# Nanobody swaps against Replication factor A protein 3 from Agaricomycetes

The target sequence: MADHVTPRVNFAQHSKFVGRTVRVAGKVKKTNHDQTLVLECSDGGEILAKMSMEHQVDTAFVELIGQVLEPGVLKVRAVISLSDDMDTKILNYVAELWHDPKYESMF

The starting nanobody, numbered sequentially rather than by an antibody scheme: QVQLVESGGGLVRTGGSLRLSCAASGSISGLLIFKWYRQAPGLQREWIATIFPGVPNDYASSVEGRFTGSRENEETVYLYLNNLEPEDTAVYYCEVVLVATLGSYWGQGTQVTVSS

The two are predicted to dock like this:
């Protein structure tokens, strides 16, 4: 795993990265008035993302960059809008590829 | 900057076959995922296939069994259209998704017309 690159994770993978900054992509399920967002990860699990007022979410699919505070909870540092044509199979493929030893040198 | 060029469309009779191609060029780094769509007149664009590096492709049920995607190389894919029917008449579009960024780029489309 390249130390200079923020790892991609799905729900199953994220809990081993508590305290670290990760990239997690998924479908926005709900945005709450308390600056939190529920993200459905590419493998079906849901993460509560703690946002700030400066973070705007205007697409169905996003990639969140943030610190894993505890299992299921992310402190968001950046939001990347993804295409309206994105799908969960692609997002899960990319997350699993990131952690495949065969492709480790690519990241 | 990535550019996509689709080609291989044309006029074909019912039951015929065509091979579409999608070629990516420009500043490409890392793996590419290709997707095929089509848009018939008056209809919404329909996803039909996704071509992954190194794993089985995914197909819409409307075309599964008749259409087959293949990867020629890292930057070029084909879509084989078999047993074509008039309802397959559409502009066929290619999209590429860059694994590194999850960004995407679209081609201009290639027309497929299936006559009775």
């Amino acid at each position: 795993m390249a130390d200079h690159v923020t790892p991609r994770v799905n729900f199953a993978q994220h809990s081993k990265f508590v305290g670290r900054t990760v990239r997690v992509a998924g479908k926005v399920k709900k945005t709450n008035h308390d600056q939190t967002l529920v993200l459905e990860c590419s493998d079906g699990g849901e993460i509560l993302a703690k946002m700030s007022m400066e973070h705007q979410v205007d697409t169905a699919f996003v990639e969140l960059i943030g610190q894993v505070l505890e299992p299921g909870v992310l402190k968001v540092r950046a939001v990347i809008s993804l295409s309206d044509d994105m799908d969960t199979k692609i997002l899960n493929y990319v997350a699993e590829l990131w952690h495949d030893p065969k492709y480790e040198s690519m990241f | 900057q990535v550019q996509l060029v689709e080609s291989g469309g044309g006029l074909v009779r019912t039951g015929g076959s065509l091979r579409l191609s999608c070629a990516a060029s420009g500043s490409i780094s890392g793996l590419l995922i290709f997707k095929w769509y089509r848009q018939a007149p008056g209809l919404q664009r329909e996803w039909i296939a996704t071509i992954f590096p190194g794993v089985p492709n995914d197909y819409a049920s409307s075309v599964e069994g008749r259409f087959t995607g293949s990867r020629e190389n890292e930057e070029t894919v084909y879509l084989y259209l078999n047993n074509l029917e008039p309802e397959d008449t559409a502009v066929y579009y290619c999209e590429v998704v860059l694994v590194a960024t999850l960004g995407s780029y679209w081609g201009q489309g290639t027309q497929v017309t299936v006559s009775s």

All structures and binding outcomes here are computed predictions, not measurements.

## Candidate 1: K35L and T101I

The binder's K35, in CDR1, forms a salt bridge with target D87, hydrogen-bonds to the backbone of D85 and rests against I90. T101, in CDR3, only grazes target R8. With K35L and T101I, predicted binding goes down, and the starting design remains the incumbent.

L35 keeps only the I90 contact, I101 brushes target R8 and L82, and the salt bridge from binder R45 to target D85 disappears. Removing a positive charge beside these aspartates is the likely cost, though the swaps are not tested separately.

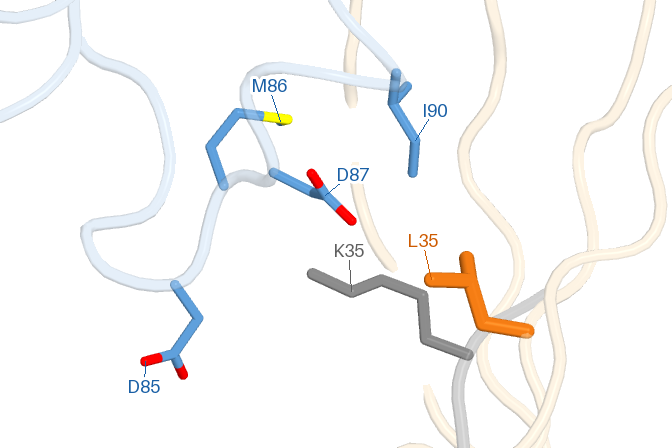
K35L near target D85, D87 and I90, with the old side chain gray, the new one orange and target residues blue. Dashes in these pictures mark polar contacts in a single prediction; the discussion ignores those that don't recur across predictions.

## Candidate 2: S104T

The binder's S104, in CDR3, makes glancing contact with target S83. The predicted affinity conferred by S104T exceeds that of the incumbent, so the swap is carried forward.

T104, larger by a methyl group, lightly touches target S83 and M86. Meanwhile, binder R45 loses its salt bridge to target D85, and binder E95 comes close to that same negative charge. These contacts do not explain the gain.

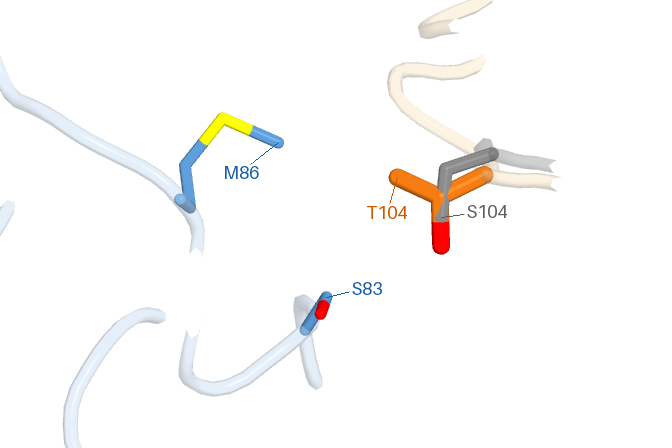
S104T beside target S83 and M86.

## Candidate 3: T50R and G54D

In the binder's CDR2, T50 lies against target I90 and G54 scarcely reaches Y103. The variant with T50R and G54D is predicted to bind more strongly than the incumbent, and both swaps stay.

R50 lies along target D87 and K89, forming a salt bridge with the aspartate despite the nearby positive lysine. D54 pairs with target K102 and hydrogen-bonds to Y93 and Y103. The new charge pairs plausibly outweigh the losses, which include the hydrogen bonds from binder K35 to target D85 and from binder P53 to target Y93. Neither swap can be credited alone.

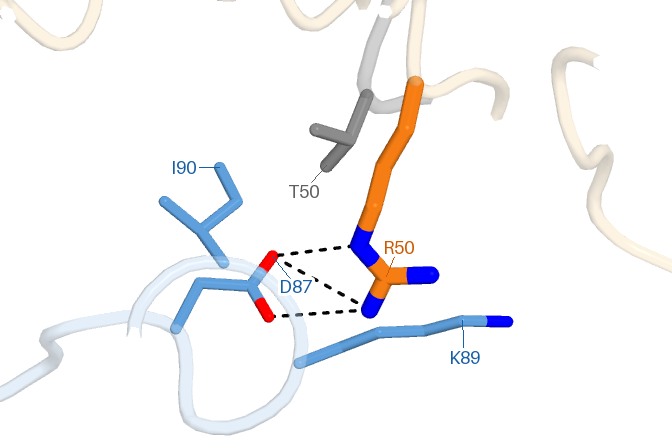
T50R among target D87, K89 and I90.

## Candidate 4: L31G, F52Y and P53Y

In the incumbent, CDR1's L31 touches target L97 and Y103, while CDR2's F52 and P53 both lean on target Y93. After L31G, F52Y and P53Y, modelled binding improves, and this candidate becomes the incumbent.

G31 makes a backbone-to-backbone hydrogen bond with target M106. Y52 stays against Y93, while Y53 hydrogen-bonds to Y93 through its backbone and touches M106. Binder V99 and A100 gain contact with target M106 and F107, respectively, and R50 with I90. The three swaps together may let the loops settle more closely around the target's C-terminal end.

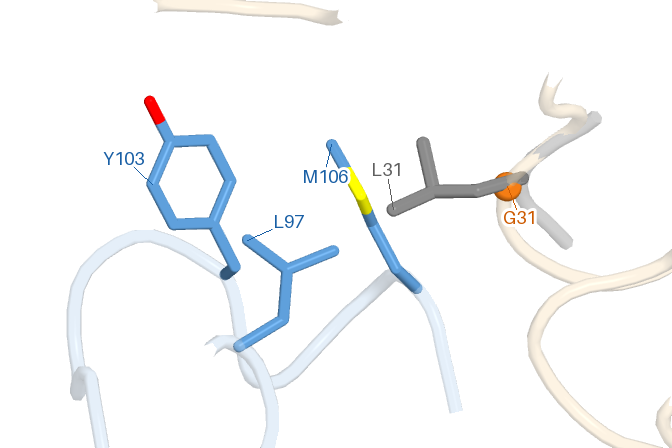
L31G near target L97, Y103 and M106.

## Candidate 5: G31F and Y52M

The binder's G31 meets target M106 through its backbone, and Y52 sits against target Y93. Given G31F and Y52M, the variant is expected to fall short of the incumbent in binding, and it is set aside.

F31 preserves the hydrogen bond and adds side-chain contact with M106, while M52 still touches Y93. The contacts give no clear reason for the decline. Losing glycine's backbone freedom or the rigid ring at 52 could be responsible.

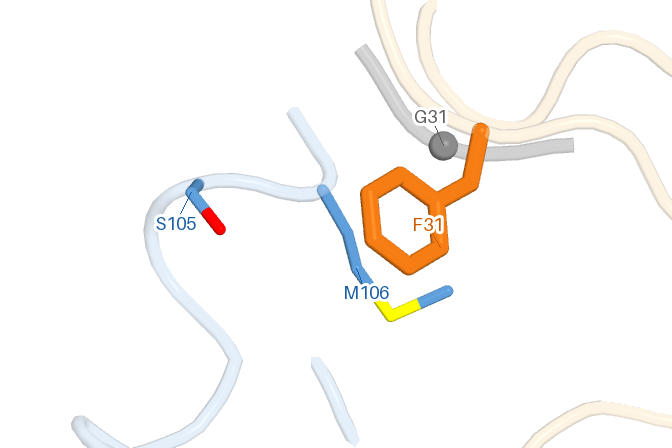
G31F beside target S105 and M106.

## Candidate 6: T101Y and T104W

These CDR3 threonines are peripheral: T101 grazes target R8 and L82, and T104 grazes S83 and M86. As far as predicted binding goes, combining T101Y and T104W is strongly detrimental, and neither is kept.

Y101 only brushes R8, while W104 presses on S83. The large rings add little contact and may disturb the shape of CDR3, but the contacts alone do not account for so large a drop.

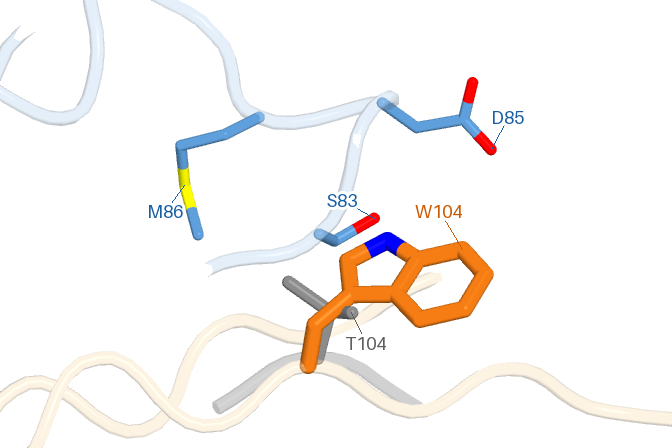
T104W near target S83, D85 and M86.

## Candidate 7: A100F

The binder's A100, in CDR3, hydrogen-bonds through its backbone to target R8 and touches F107. With A100F, predicted binding goes down, so alanine stays.

F100 retains both interactions and also reaches target W98, while binder Y53 picks up target Y103. However, binder G31 loses its hydrogen bond to target M106. The ring may nudge the target's C-terminal end out of register with CDR1.

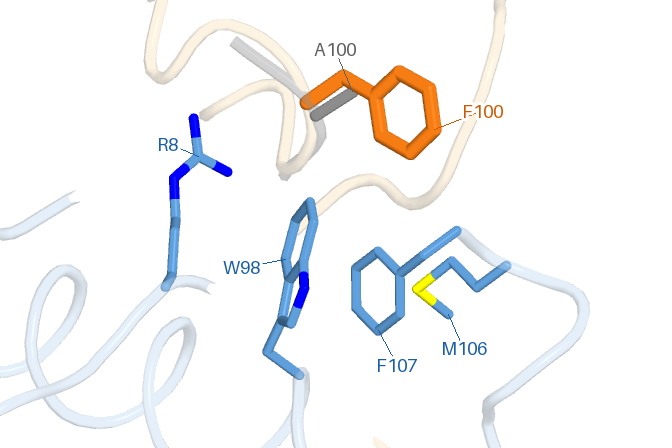
A100F among target R8, W98, M106 and F107.

## Candidate 8: I33W and T101I

CDR1's I33 sits against the target's helical I90 and Y93, and CDR3's T101 skims target R8 and L82. The predicted affinity with I33W and T101I trails that of the incumbent by a wide margin, and both are dropped.

W33 extends to target L97 and M106 as well, while I101 only grazes R8. The binder shifts position, losing Y53's hydrogen bond to target Y93 and K35's close packing with target D87. Tryptophan is probably too bulky for this spot, although a share for T101I cannot be excluded.

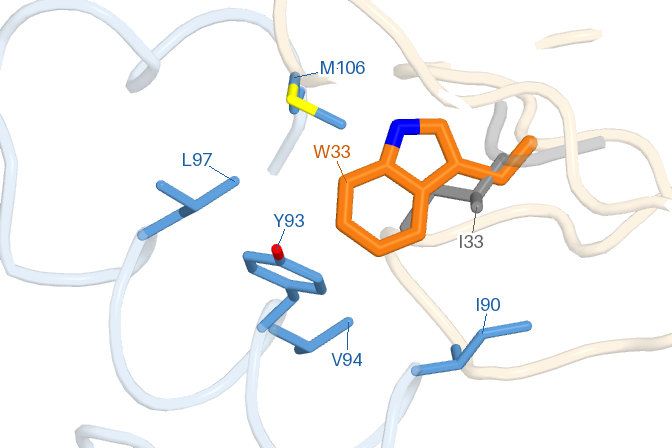
I33W among target I90, Y93, V94, L97 and M106.

## Candidate 9: R50W

The binder's R50, in CDR2, pairs with target D87 and lies along K89 and I90. The R50W variant is predicted to bind far less strongly than the incumbent, so arginine stays.

W50 touches D87 and I90 but has no charge to offer the aspartate. Binder K35 also loses its salt bridge and packing with D87. The ring apparently disrupts the whole charged cluster, a cost that far outweighs relieving any repulsion from target K89.

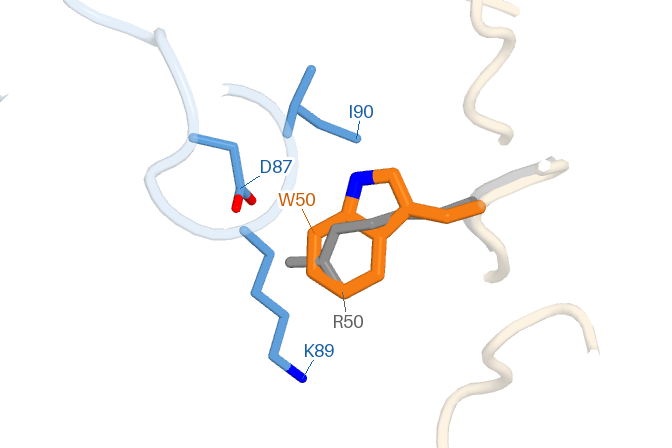
R50W among target D87, K89 and I90.

## Candidate 10: K35G and V99F

CDR1's K35 forms a salt bridge with target D87. CDR3's V99 hydrogen-bonds through its backbone to target R8 and touches M106 and F107. After K35G and V99F, modelled binding is reduced, and the incumbent stands.

G35 makes no lasting contact, whereas F99 keeps valine's partners and adds target Y93 and L97. As in candidate 1, the loss of K35 accompanies a decline, suggesting that its charge matters. Both candidates include another swap, however, and the effect of V99F alone is unknown.

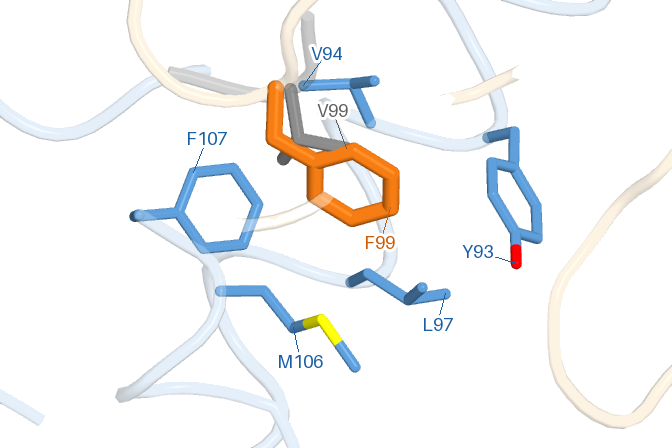
V99F among target Y93, V94, L97, M106 and F107.

## Candidate 11: L102G

The binder's L102, in CDR3, nestles among target R8, L82, L91 and V94. Given L102G, the variant is expected to fall far short of the incumbent in binding, and leucine is retained.

G102 has no stable contact with the target. New contacts from binder Y53 to target Y103 and from binder V99 to target L97 do not compensate. Leucine most likely anchors the loop by filling a largely hydrophobic pocket, which glycine leaves empty.

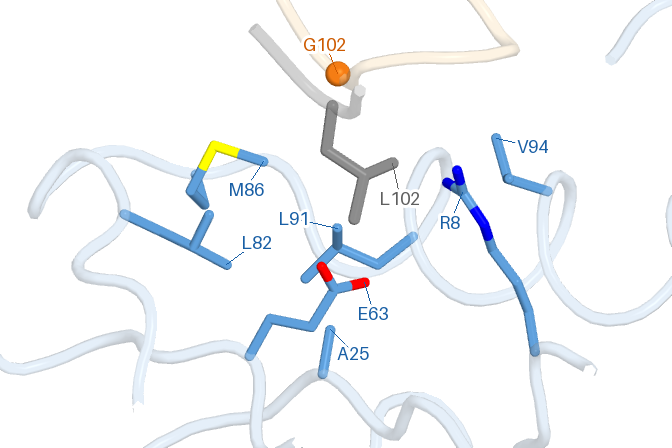
L102G near target R8, L82, L91 and V94.

## Candidate 12: D54S

The binder's D54, in CDR2, forms a salt bridge with target K102 and both touches and hydrogen-bonds to Y103. As far as predicted binding goes, D54S is about neutral, and the incumbent keeps its aspartate.

S54 gives up the salt bridge and the Y103 hydrogen bond, but still touches Y103 and hydrogen-bonds to target Y93 through both backbone and side chain. One set of polar interactions seems to replace another, so negative charge appears optional here.

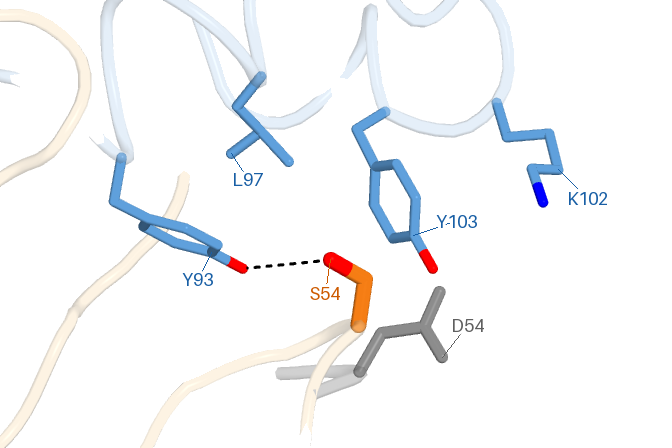
D54S near target Y93, K102 and Y103.

## Candidate 13: Y52R

The binder's Y52, in CDR2, rests against target Y93. With Y52R, predicted binding goes down sharply, and the swap is discarded.

The binder adopts a different pose, with R52 touching target D85 and I90 and hydrogen-bonding to the D85 backbone. Binder L32 moves onto target I90, Y93 and V94, while G31 loses its bond to target M106 and I33 leaves Y93. A charged side chain probably suits the surface of Y93 poorly, favoring a rearrangement toward the acidic loop.

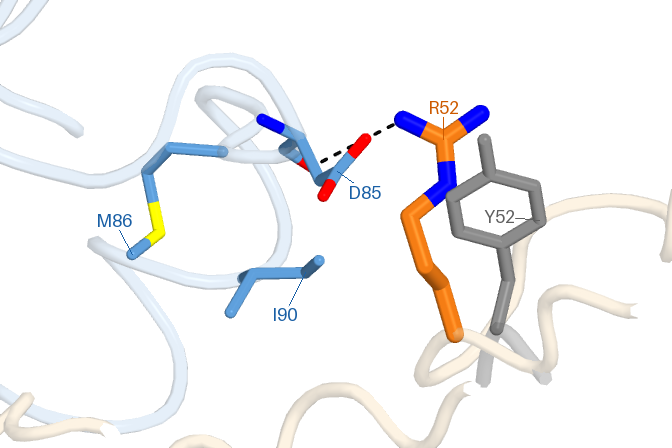
Y52R near target D85, M86 and I90, with the old binder laid onto the new pose.

## Candidate 14: L102E

This swap puts glutamate in CDR3 where L102 contacts target R8, L82, L91 and V94. The predicted affinity conferred by L102E trails that of the incumbent badly, so it is not adopted.

No reliable bound arrangement emerges, leaving no new contacts to interpret. Burying a carboxylate among hydrophobic side chains is probably too costly, even with target R8 nearby, and target E63 could add repulsion.

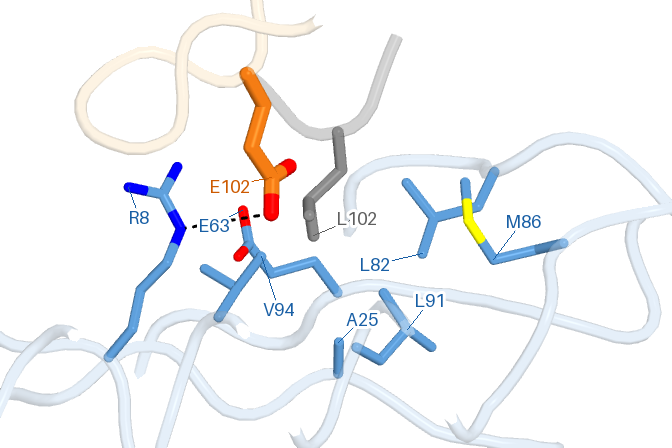
L102E near target R8, E63, L82, L91 and V94.

## Candidate 15: I33V, R50W and L102Y

These swaps span all three CDRs. Binder I33 touches target I90 and Y93, R50 pairs with target D87, and L102 occupies the pocket beside target L82, L91 and V94. The combined variant is predicted to bind far less strongly than the incumbent, which stays in place.

V33 keeps isoleucine's partners. Y102 remains in the pocket, gaining target A25 but losing R8. W50 again leaves D87 without its salt bridges from binder positions 35 and 50. R50W causes a large predicted drop by itself, so this result says little about V33 or Y102.

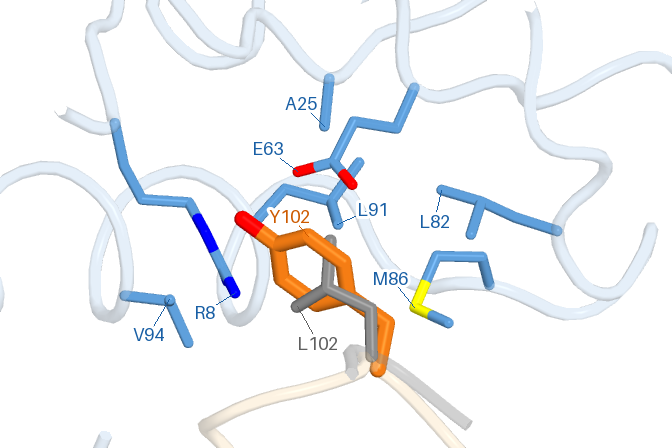
L102Y among target R8, A25, L82, L91 and V94.

## Candidate 16: Y53H

The binder's Y53, in CDR2, hydrogen-bonds through its backbone to target Y93 and touches M106. After Y53H, modelled binding is essentially unchanged, and tyrosine stays.

H53 preserves both interactions. Binder V55 gains contact with target Y93, while R50 loses contact with target I90. The hydrogen bond needs no particular side chain, and the smaller ring apparently serves M106 about as well.

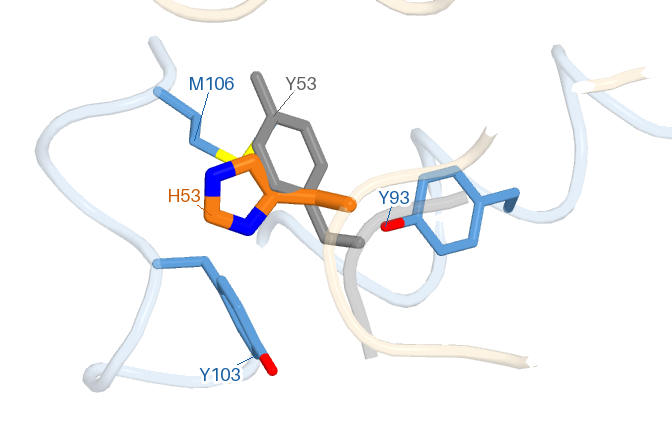
Y53H near target Y93, Y103 and M106.

## Candidate 17: D54S and L102G

CDR2's D54 engages target K102 and Y103, while CDR3's L102 sits among target R8, L82, L91 and V94. Given D54S and L102G, the variant is expected to fall far below the incumbent in binding, and it is set aside.

The prediction settles on no dependable pose. Emptying the pocket is probably the main cause, since L102G alone is very costly and D54S alone is about neutral.

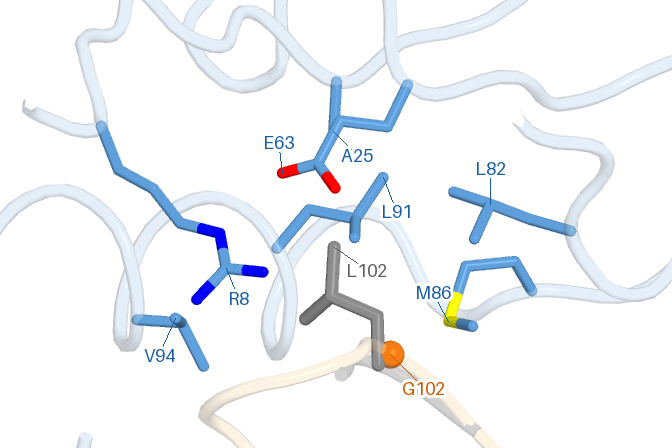
L102G near target R8, L82, L91 and V94, with the variant laid onto the earlier design's pose.

## What the target favors

The best design is candidate 4, which carries L31G, T50R, F52Y, P53Y, G54D and S104T. It is predicted to bind far better than the start, with a confidently modelled interface.

Its sequence: QVQLVESGGGLVRTGGSLRLSCAASGSISGGLIFKWYRQAPGLQREWIARIYYDVPNDYASSVEGRFTGSRENEETVYLYLNNLEPEDTAVYYCEVVLVATLGTYWGQGTQVTVSS

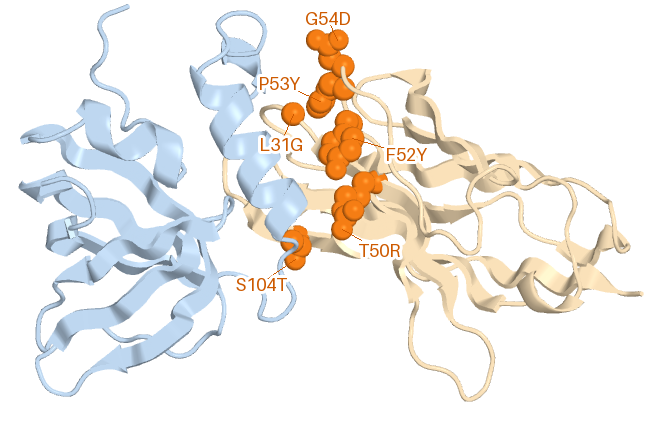
The whole final complex, with the target pale blue, the binder pale orange and side chains that differ from the start as orange spheres.

The predictions favor a hydrophobic anchor at binder position 102, in the pocket formed by target R8, L82, L91 and V94. Leucine serves well, whereas glycine and glutamate are very costly. They also favor positive charge facing the target's acidic loop: binder K35 and R50 pair with D87, and R45 pairs with D85 in the final model. Tryptophan at 50 is a swap to avoid.

Along the target helix bearing I90 and Y93, the favored binder surface is compact and nonpolar at I33 and V97, and aromatic rather than positively charged at 52. Binder D58 adds a salt bridge to target K89. Position 53 accepts tyrosine or histidine, and 54 accepts aspartate or serine.

Backbone hydrogen bonds complete the interface, from binder G31 to target M106, Y53 to target Y93, and V99 and A100 to target R8. The predictions favor keeping binder positions 31, 33, 100, 101 and 104 modest in size. Every candidate with a large ring at one of them fares worse, even where it adds contacts, though only A100F is tested alone.